# Designing a minibinder against FliS

The target is the flagellar biosynthesis protein FliS from an unclassified Rickettsiales bacterium.

Target sequence: MNFNKAKKEYQKTEISSNATKSAMELVEIMAKELNKSMGIVVNCLRNKEISKKRSKHFSRALMIIYTLQTTLDFDKGEDLAVKLFQFYEFCRKQLIKGVTQNIPDCVSKAIDTINQVFNDEKSKDGKPQEV

Starting binder: DKEELIMVAKILDEDYDEDDDVDELIDIVKMKNKLIASLGEKSVKYAIKILKERIKFLKENGLDKGPKLAKFIKAFEKSLKFAEDKLKKIKKKK

Predicted structure:
Amino acid sequence: MNFNKAKKEYQKTEISSNATKSAMELVEIMAKELNKSMGIVVNCLRNKEISKKRSKHFSRALMIIYTLQTTLDFDKGEDLAVKLFQFYEFCRKQLIKGVTQNIPDCVSKAIDTINQVFNDEKSKDGKPQEV
Amino acid sequence: DKEELIMVAKILDEDYDEDDDVDELIDIVKMKNKLIASLGEKSVKYAIKILKERIKFLKENGLDKGPKLAKFIKAFEKSLKFAEDKLKKIKKKK
């Protein structure tokens, strides 16, 4: 039996198990992936790098933002869903402005804000964070 | 705003690589469909509205002809179909 094949089957099982997790956990995974792509865009902008790497991660970031906006739960989330929609709209506008006008600080601001929204939630359960 | 979105579309298509992004787009679409499956009627209707608006904007401005944006629109259309089917199932239930 091929050991690499068995390893891939185990990883697929983990992905399937993660797929049954709560919608909030999936949103957190997508938010981390969004920050990863936006961070790469920031580096490309600051290095004045016009490349397929910038275009790839710009498009990936936009796709993730659209996914987050179109999967909000207004039925259960009510006011939180409205605030998250407005927040994702802010992230989208900062990302677009930063790339089209070459202002990497716009994208960095969106990254920092995402970290505040999602990392504060994790730190609340684990250990207190300094105010 | 409209002019900025047209510039976004041009940037996305300028450095297109045929093999680029395909697997990652598929993974994002799968994750999106799982999230949509957990939504109630109000949320699914809103998702349909947003997806339709995005697809309409790209097509009306001729931005659906670029190689990368055509793949994005195809992914959006898949998500729209999934959301419309979800809405039909909710309405059949009552």

All structures and outcomes described here are computed predictions, not laboratory measurements.

## The binder's second helix and adjoining loop

The first candidate changes the binder's aspartate 20 to lysine, leucine 35 to phenylalanine and serine 43 to proline. Asp20 grazes the target's Lys56, Leu35 nestles among its Ala23, Leu26, Met30 and Thr71, and Ser43 hydrogen-bonds to its Phe74 and Asp75. The candidate ranks lower than the start and cannot be placed reliably. Proline cannot donate serine's hydrogen bonds, though any of the substitutions could be responsible.

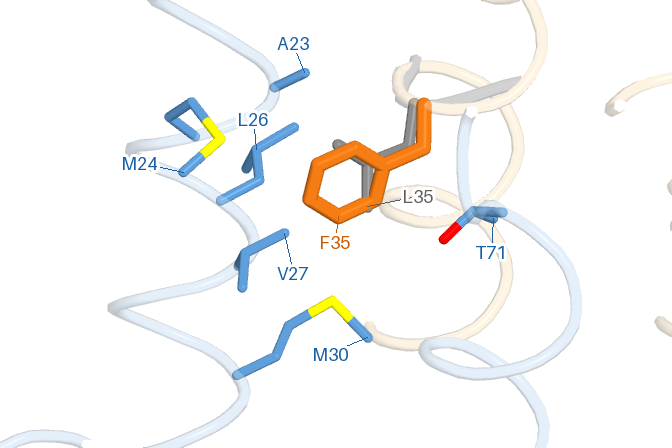
Leucine 35 to phenylalanine near the target's Ala23, Leu26, Met30 and Thr71, with the old side chain gray, the new one orange and target residues blue. Here and below, any dashes link polar atoms that lie close in one sampled model; the text counts only contacts that most of the models share.

Next comes methionine 31 to glutamate, where the binder rests on the target's Met30. The ranking is essentially unchanged, so the start remains the running best. Glutamate finds no lasting partner, suggesting that the methionine contact contributes little.

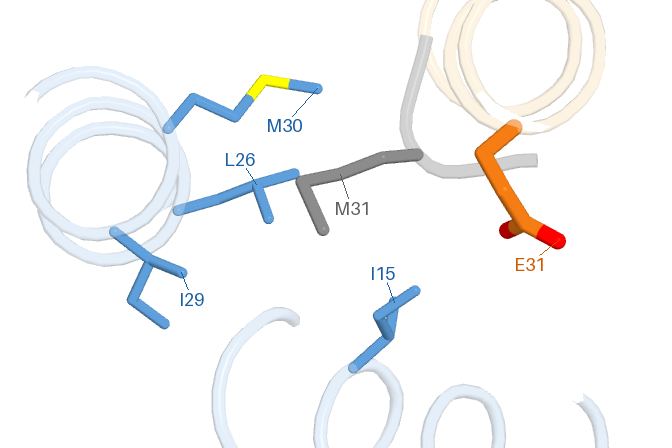
Methionine 31 to glutamate, with the target's Leu26 and Met30.

The third candidate combines leucine 35 to isoleucine, leucine 39 to threonine, arginine 54 to phenylalanine and phenylalanine 76 to isoleucine. Leu35 and Leu39 flank the target's Thr71, Arg54 lies along its Tyr66, and Phe76 covers its Met63 and Tyr66. The calculation disfavors the set and yields no dependable pose, so the cause cannot be located.

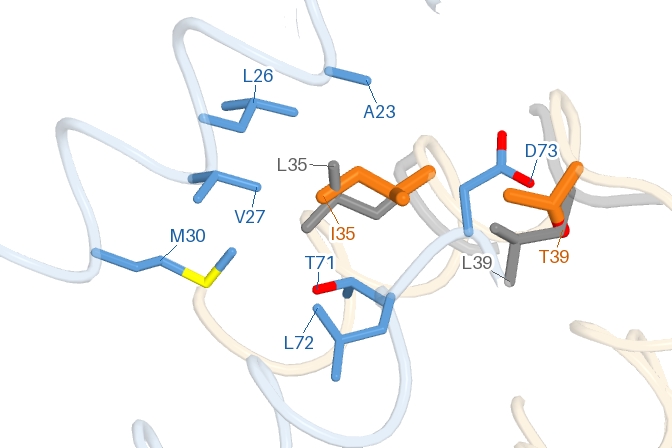
Leucine 35 to isoleucine and leucine 39 to threonine, around the target's Leu26, Thr71 and Asp73.

## The first helix

Glutamate 4 to isoleucine and isoleucine 11 to glycine arrive with aspartate 20 to glutamate and arginine 54 to lysine. Glu4 touches the target's Ile96 and Ile11 its Phe58 and Thr100, while Asp20 and Arg54 lie by its Lys56 and Tyr66. This candidate ranks lower, and its placement is uncertain. Glycine removes a hydrophobic side chain and tends to destabilize helices, making it a plausible suspect.

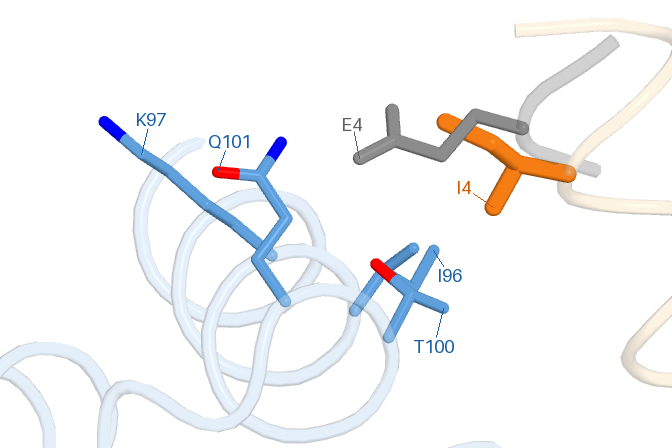
Glutamate 4 to isoleucine, near the target's Ile96 and Thr100.

Leucine 12 to valine shortens a side chain that meets the target's Phe58 and Ser59. It ranks about level and is not kept. Valine reaches only Ser59, so this contact with Phe58 appears dispensable.

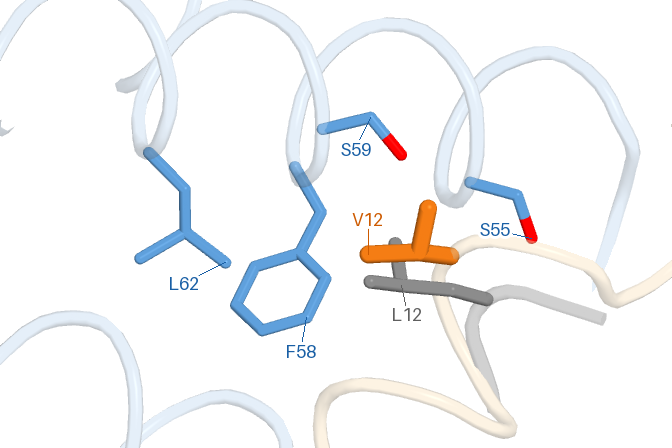
Leucine 12 to valine, beside the target's Phe58 and Ser59.

## The second and third helices

The sixth candidate makes lysine 34 to glutamine, tyrosine 46 to phenylalanine and lysine 86 to glutamine. Of these residues, only Tyr46 has steady partners, the target's Phe74 and Phe85. The calculation favors the combination, which becomes the running best. Phe46 keeps both aromatic neighbors, Gln34 and Met31 now reach the target's Leu26, and Gln86 makes no lasting contact. Shedding a hydroxyl may suit the aromatic patch, but its effect is not isolated.

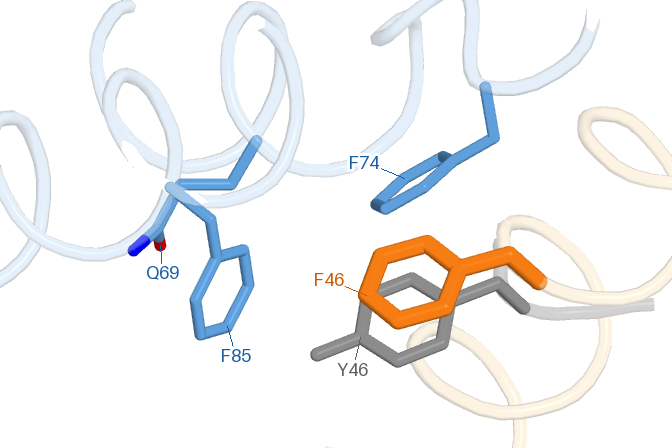
Tyrosine 46 to phenylalanine, with the target's Phe74 and Phe85.

Alanine 47 to arginine enlarges a residue that just brushes the target's Thr70. This is predicted to weaken binding. Arginine hydrogen-bonds to Thr70, but the binder's Leu51, Phe72 and Phe76 lose contact with the target's Thr70, Ser59 and Met63, respectively. Its bulk probably disturbs the surrounding fit.

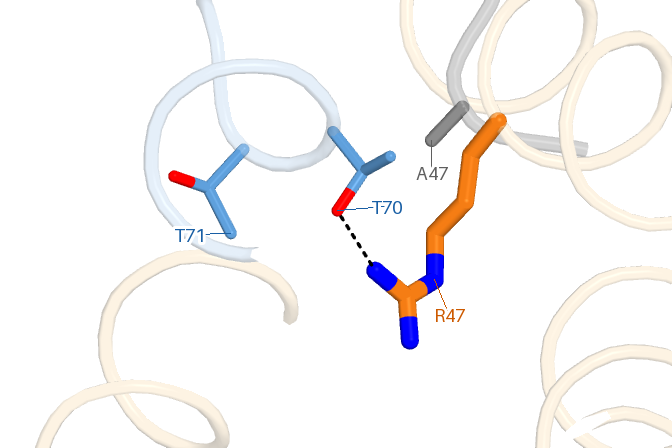
Alanine 47 to arginine, beside the target's Thr70 and Thr71.

Aspartate 20 to glutamate returns, with methionine 31 to isoleucine and lysine 42 to glutamine. Asp20 skims the target's Lys56, Met31 touches its Leu26 and Met30, and Lys42 engages its Phe74, Asp75 and Glu78. The result ranks below the running best. Glu20 and Ile31 behave like their predecessors, but Gln42 only grazes Asp75, and the binder's Leu35 leaves Met30. The lost salt bridge from Lys42 to Glu78 is a likely contributor.

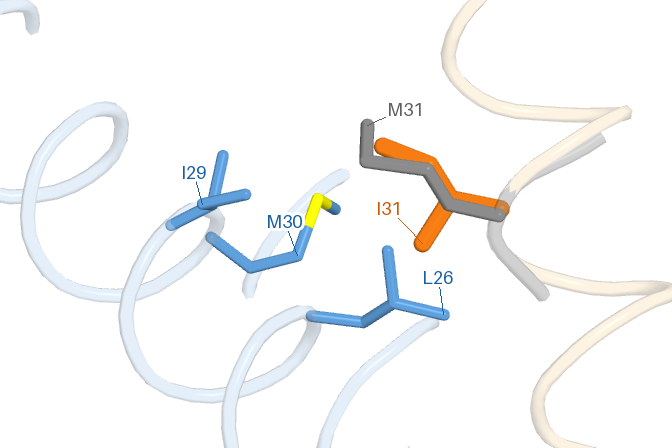
Methionine 31 to isoleucine, with the target's Leu26 and Met30.

Lysine 32 to methionine alters a residue lying against the target's Thr67. It is predicted to strengthen binding greatly and is carried forward. Methionine keeps that partner, while the binder's Leu35 loses the target's Met30, so the contacts alone do not explain the gain. A flexible, nonpolar chain probably fits beside threonine's methyl group without the cost of partly burying a charge.

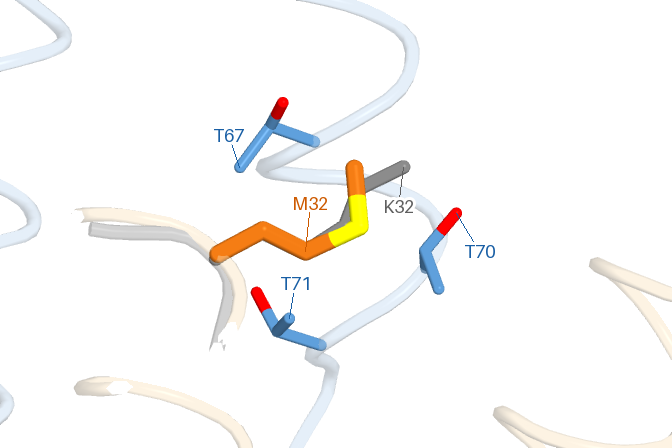
Lysine 32 to methionine, near the target's Thr67, Thr70 and Thr71.

At the same site against the target's Thr67, the next substitution is methionine 32 to glutamine. The calculation disfavors it. Glutamine retains Thr67 and hydrogen-bonds to the target's Thr70, while contacts shift around the binder's first helix. Being uncharged is apparently not enough, and the site seems to prefer a hydrophobic side chain.

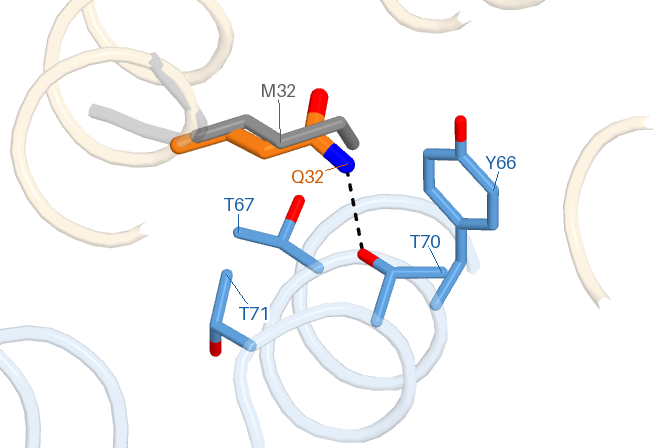
Methionine 32 to glutamine, with the target's Thr67 and Thr70.

## The central face

Phenylalanine 72 to valine removes a ring spanning the target's Ser59 and Met63. The ranking hardly moves, and the running best stands. Valine holds only Met63, and the binder's Ile50 gains the target's Tyr66 as other contacts lapse. The ring appears to be optional.

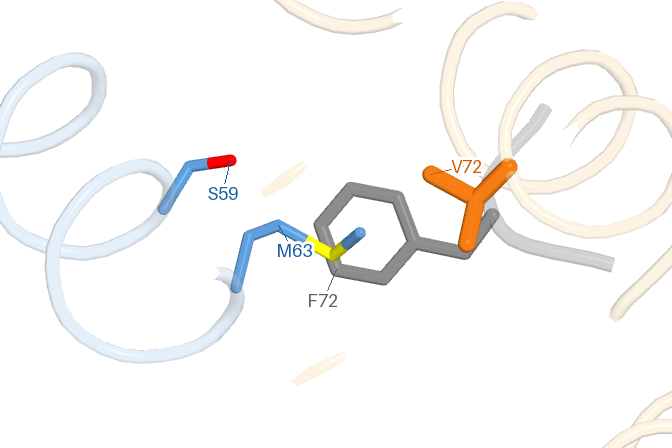
Phenylalanine 72 to valine, beside the target's Ser59 and Met63.

Candidate twelve combines leucine 12 to asparagine, alanine 47 to glycine and phenylalanine 76 to methionine. Leu12 meets the target's Ser55, Phe58 and Ser59, Ala47 its Thr70, and Phe76 its Met63 and Tyr66. Binding is predicted to weaken. Asn12 and Gly47 make only glancing contact, Met76 has no stable partner, and the first helix leaves the target's Ile96. The combined loss of nonpolar contact is the likely cause.

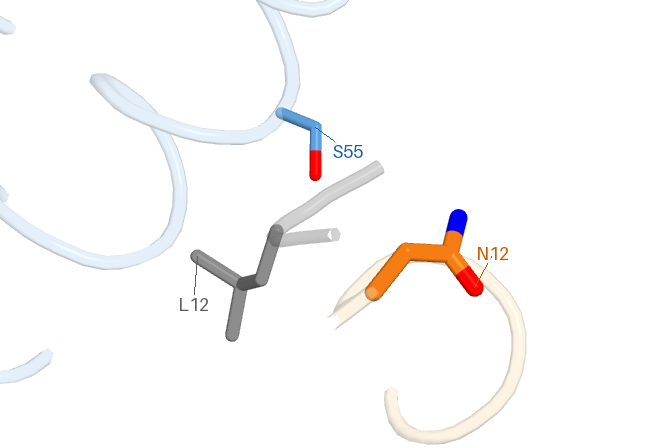
Leucine 12 to asparagine near the target's Ser55, with the old binder overlaid on the new pose.

Isoleucine 50 to lysine puts a charge where the binder touches the target's Phe85. This ranks about the same and is not adopted. The pose shifts: Lys50 meets the target's Thr70 and hydrogen-bonds through its own backbone to the target's Tyr66, while the first helix changes partners. Gains and losses may cancel.

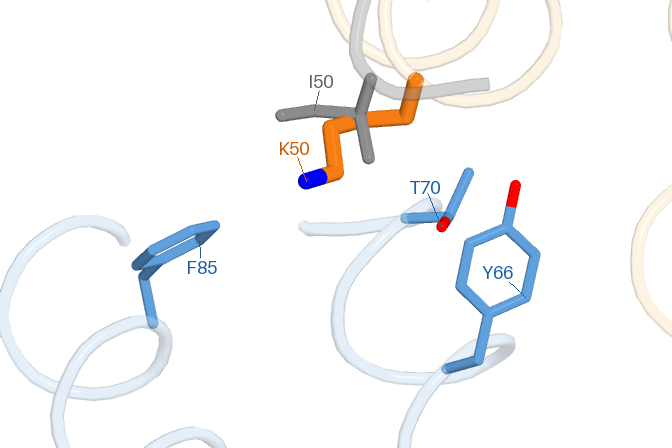
Isoleucine 50 to lysine, with the target's Tyr66, Thr70 and Phe85.

## The first loop and the target's basic patch

Glutamate 3 to lysine, aspartate 15 to histidine, aspartate 23 to lysine and glutamate 24 to aspartate come together. Glu3 and Asp23 lack steady target contacts, Asp15 touches the target's Lys52, and Glu24 pairs with its Arg60. The candidate ranks higher and takes over as the running best. Asp24 forms salt bridges to the target's Lys56 and Arg60, His15 lies against its Ser51 and Lys52, and the binder's Asp20 settles against Lys56. Neither new lysine engages the target. Better charge pairing may explain the gain, though no single substitution can be credited.

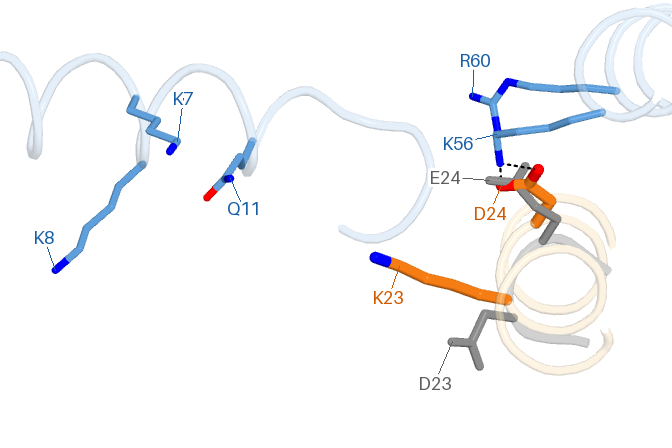
Glutamate 24 to aspartate and aspartate 23 to lysine, with the target's Lys56 and Arg60.

Histidine 15 to phenylalanine then swaps the ring beside the target's Ser51 and Lys52. Weaker binding is predicted. Phenylalanine moves to the target's Ser55, the binder's Leu12 loses its backbone hydrogen bond there, and Ile11 leaves the target's Val99 and Thr100. This polar edge may suit a polar ring better.

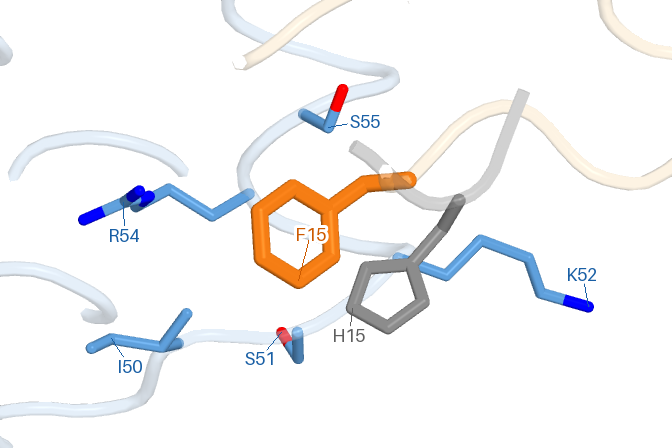
Histidine 15 to phenylalanine, near the target's Ser51, Lys52 and Ser55.

## Across the interface

Candidate sixteen carries methionine 7 to isoleucine, isoleucine 36 to valine and leucine 39 to phenylalanine. Met7 touches the target's Thr100, Ile36 grazes its Thr71, and Leu39 rests on its Thr71 and Asp73. The calculation strongly disfavors this set. Ile7 keeps Thr100, Val36 skims the target's Thr70, and Phe39 adds its Leu72, but the binder's Ile11 and Leu12 lose their backbone hydrogen bonds to the target's Ser55. The binder may be seated differently, although these contacts hardly explain so large a drop.

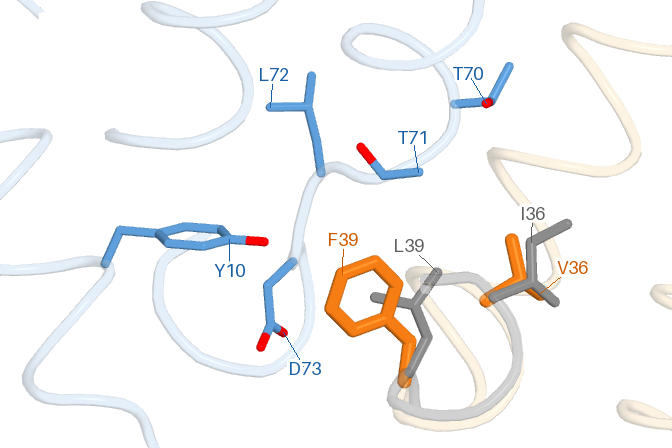
Leucine 39 to phenylalanine and isoleucine 36 to valine, near the target's Thr70, Thr71, Leu72 and Asp73.

Next are leucine 12 to isoleucine, leucine 25 to glutamate and methionine 32 to phenylalanine. Leu12 contacts the target's Ser55, Phe58, Ser59 and Leu62, Leu25 its Met63, and Met32 its Thr67. The combination ranks lower. Ile12 retains only Phe58 and Ser59, Glu25 disengages, and Phe32 adds the target's Thr71. A charge facing hydrophobic Met63 could be costly, as could either change of shape.

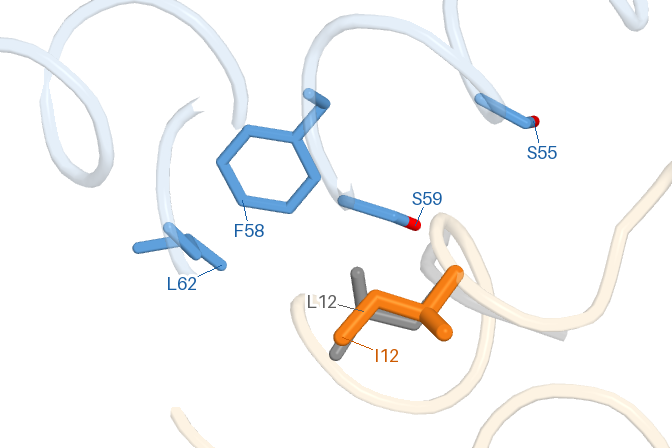
Leucine 12 to isoleucine, with the target's Ser55, Phe58, Ser59 and Leu62.

Another candidate joins aspartate 21 to phenylalanine, phenylalanine 46 to lysine, alanine 47 to glutamine and arginine 54 to histidine. Asp21 brushes the target's Lys56, Phe46 meets its Phe74 and Phe85, Ala47 touches its Thr70, and Arg54 hydrogen-bonds to its Tyr66, Gln69 and Thr70. Predicted binding weakens sharply. Phe21 reaches the target's Met63 and Gln47 hydrogen-bonds to Thr70, but Lys46 loses Phe85 and His54 holds only Tyr66. Disrupting both the aromatic cluster and arginine's network probably outweighs the additions.

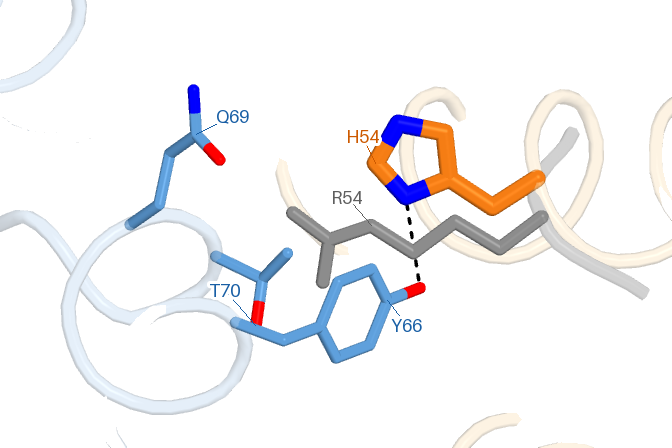
Arginine 54 to histidine, beside the target's Tyr66, Gln69 and Thr70.

Histidine 15 to phenylalanine reappears with methionine 7 to lysine, arginine 54 to asparagine and lysine 78 to aspartate. His15 sits by the target's Ser51 and Lys52, Met7 by its Thr100, and Arg54 by its Tyr66, Gln69 and Thr70, while Lys78 has no steady partner. The calculation disfavors this candidate. Lys7 keeps Thr100, Asp78 stays unengaged, and Phe15 retains histidine's partners and adds the target's Ser55. However, Asn54 touches Tyr66 without arginine's hydrogen bonds, and the first helix loosens as it did with Phe15 alone. Both effects may contribute.

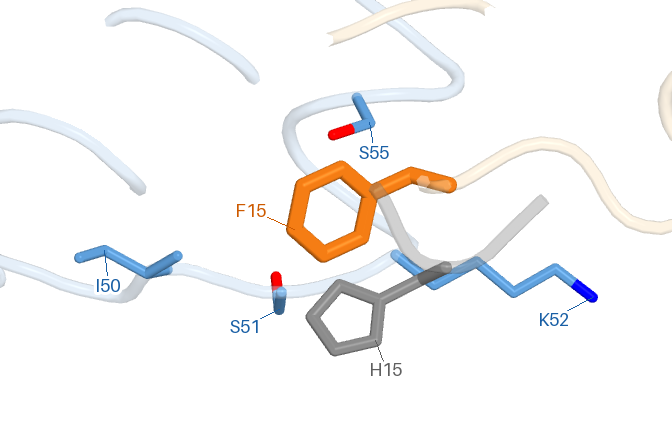
Histidine 15 to phenylalanine, with the target's Ser51, Lys52 and Ser55.

## What FliS wants from a binder

The best design overall is candidate fourteen, which also carries the substitutions of candidates six and nine. It ranks far higher than the start, with a confidently predicted interface.

Final binder: DKKELIMVAKILDEHYDEDDDVKDLIDIVKMMNQLIASLGEKSVKFAIKILKERIKFLKENGLDKGPKLAKFIKAFEKSLKFAEDQLKKIKKKK

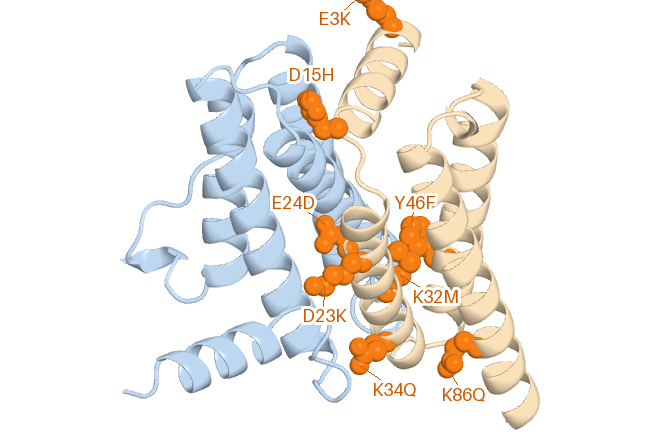
The final complex, with the target pale blue, the binder pale orange and side chains that differ from the start as orange spheres.

The predictions favor a hydrophobic center, most clearly methionine at binder position 32 against the target's Thr67. The favored design also sets Ile11 and Leu12 against the target's Phe58, Leu25, Ile28 and Phe76 against its Met63, Leu35 and Leu39 around its Thr71, and Phe46 against its Phe74 and Phe85.

Around that center, they favor matched polar groups, though largely on evidence from combined substitutions. The binder's Asp17, Asp20 and Asp24 face the target's Lys52, Lys56 and Arg60, with His15 alongside. Its Lys42 pairs with the target's Glu78, Ser43 hydrogen-bonds to the target's loop around Asp75, and Arg54 reaches the target's Tyr66, Gln69 and Thr70.

Binder positions 31, 50 and 72 appear tolerant, and position 12 accepts valine. The predictions argue against lysine or glutamine at 32, arginine in place of the small Ala47, and phenylalanine at 15. They also suggest that an extra hydrogen bond to the target's Thr70 is a poor trade when it sacrifices nonpolar fit.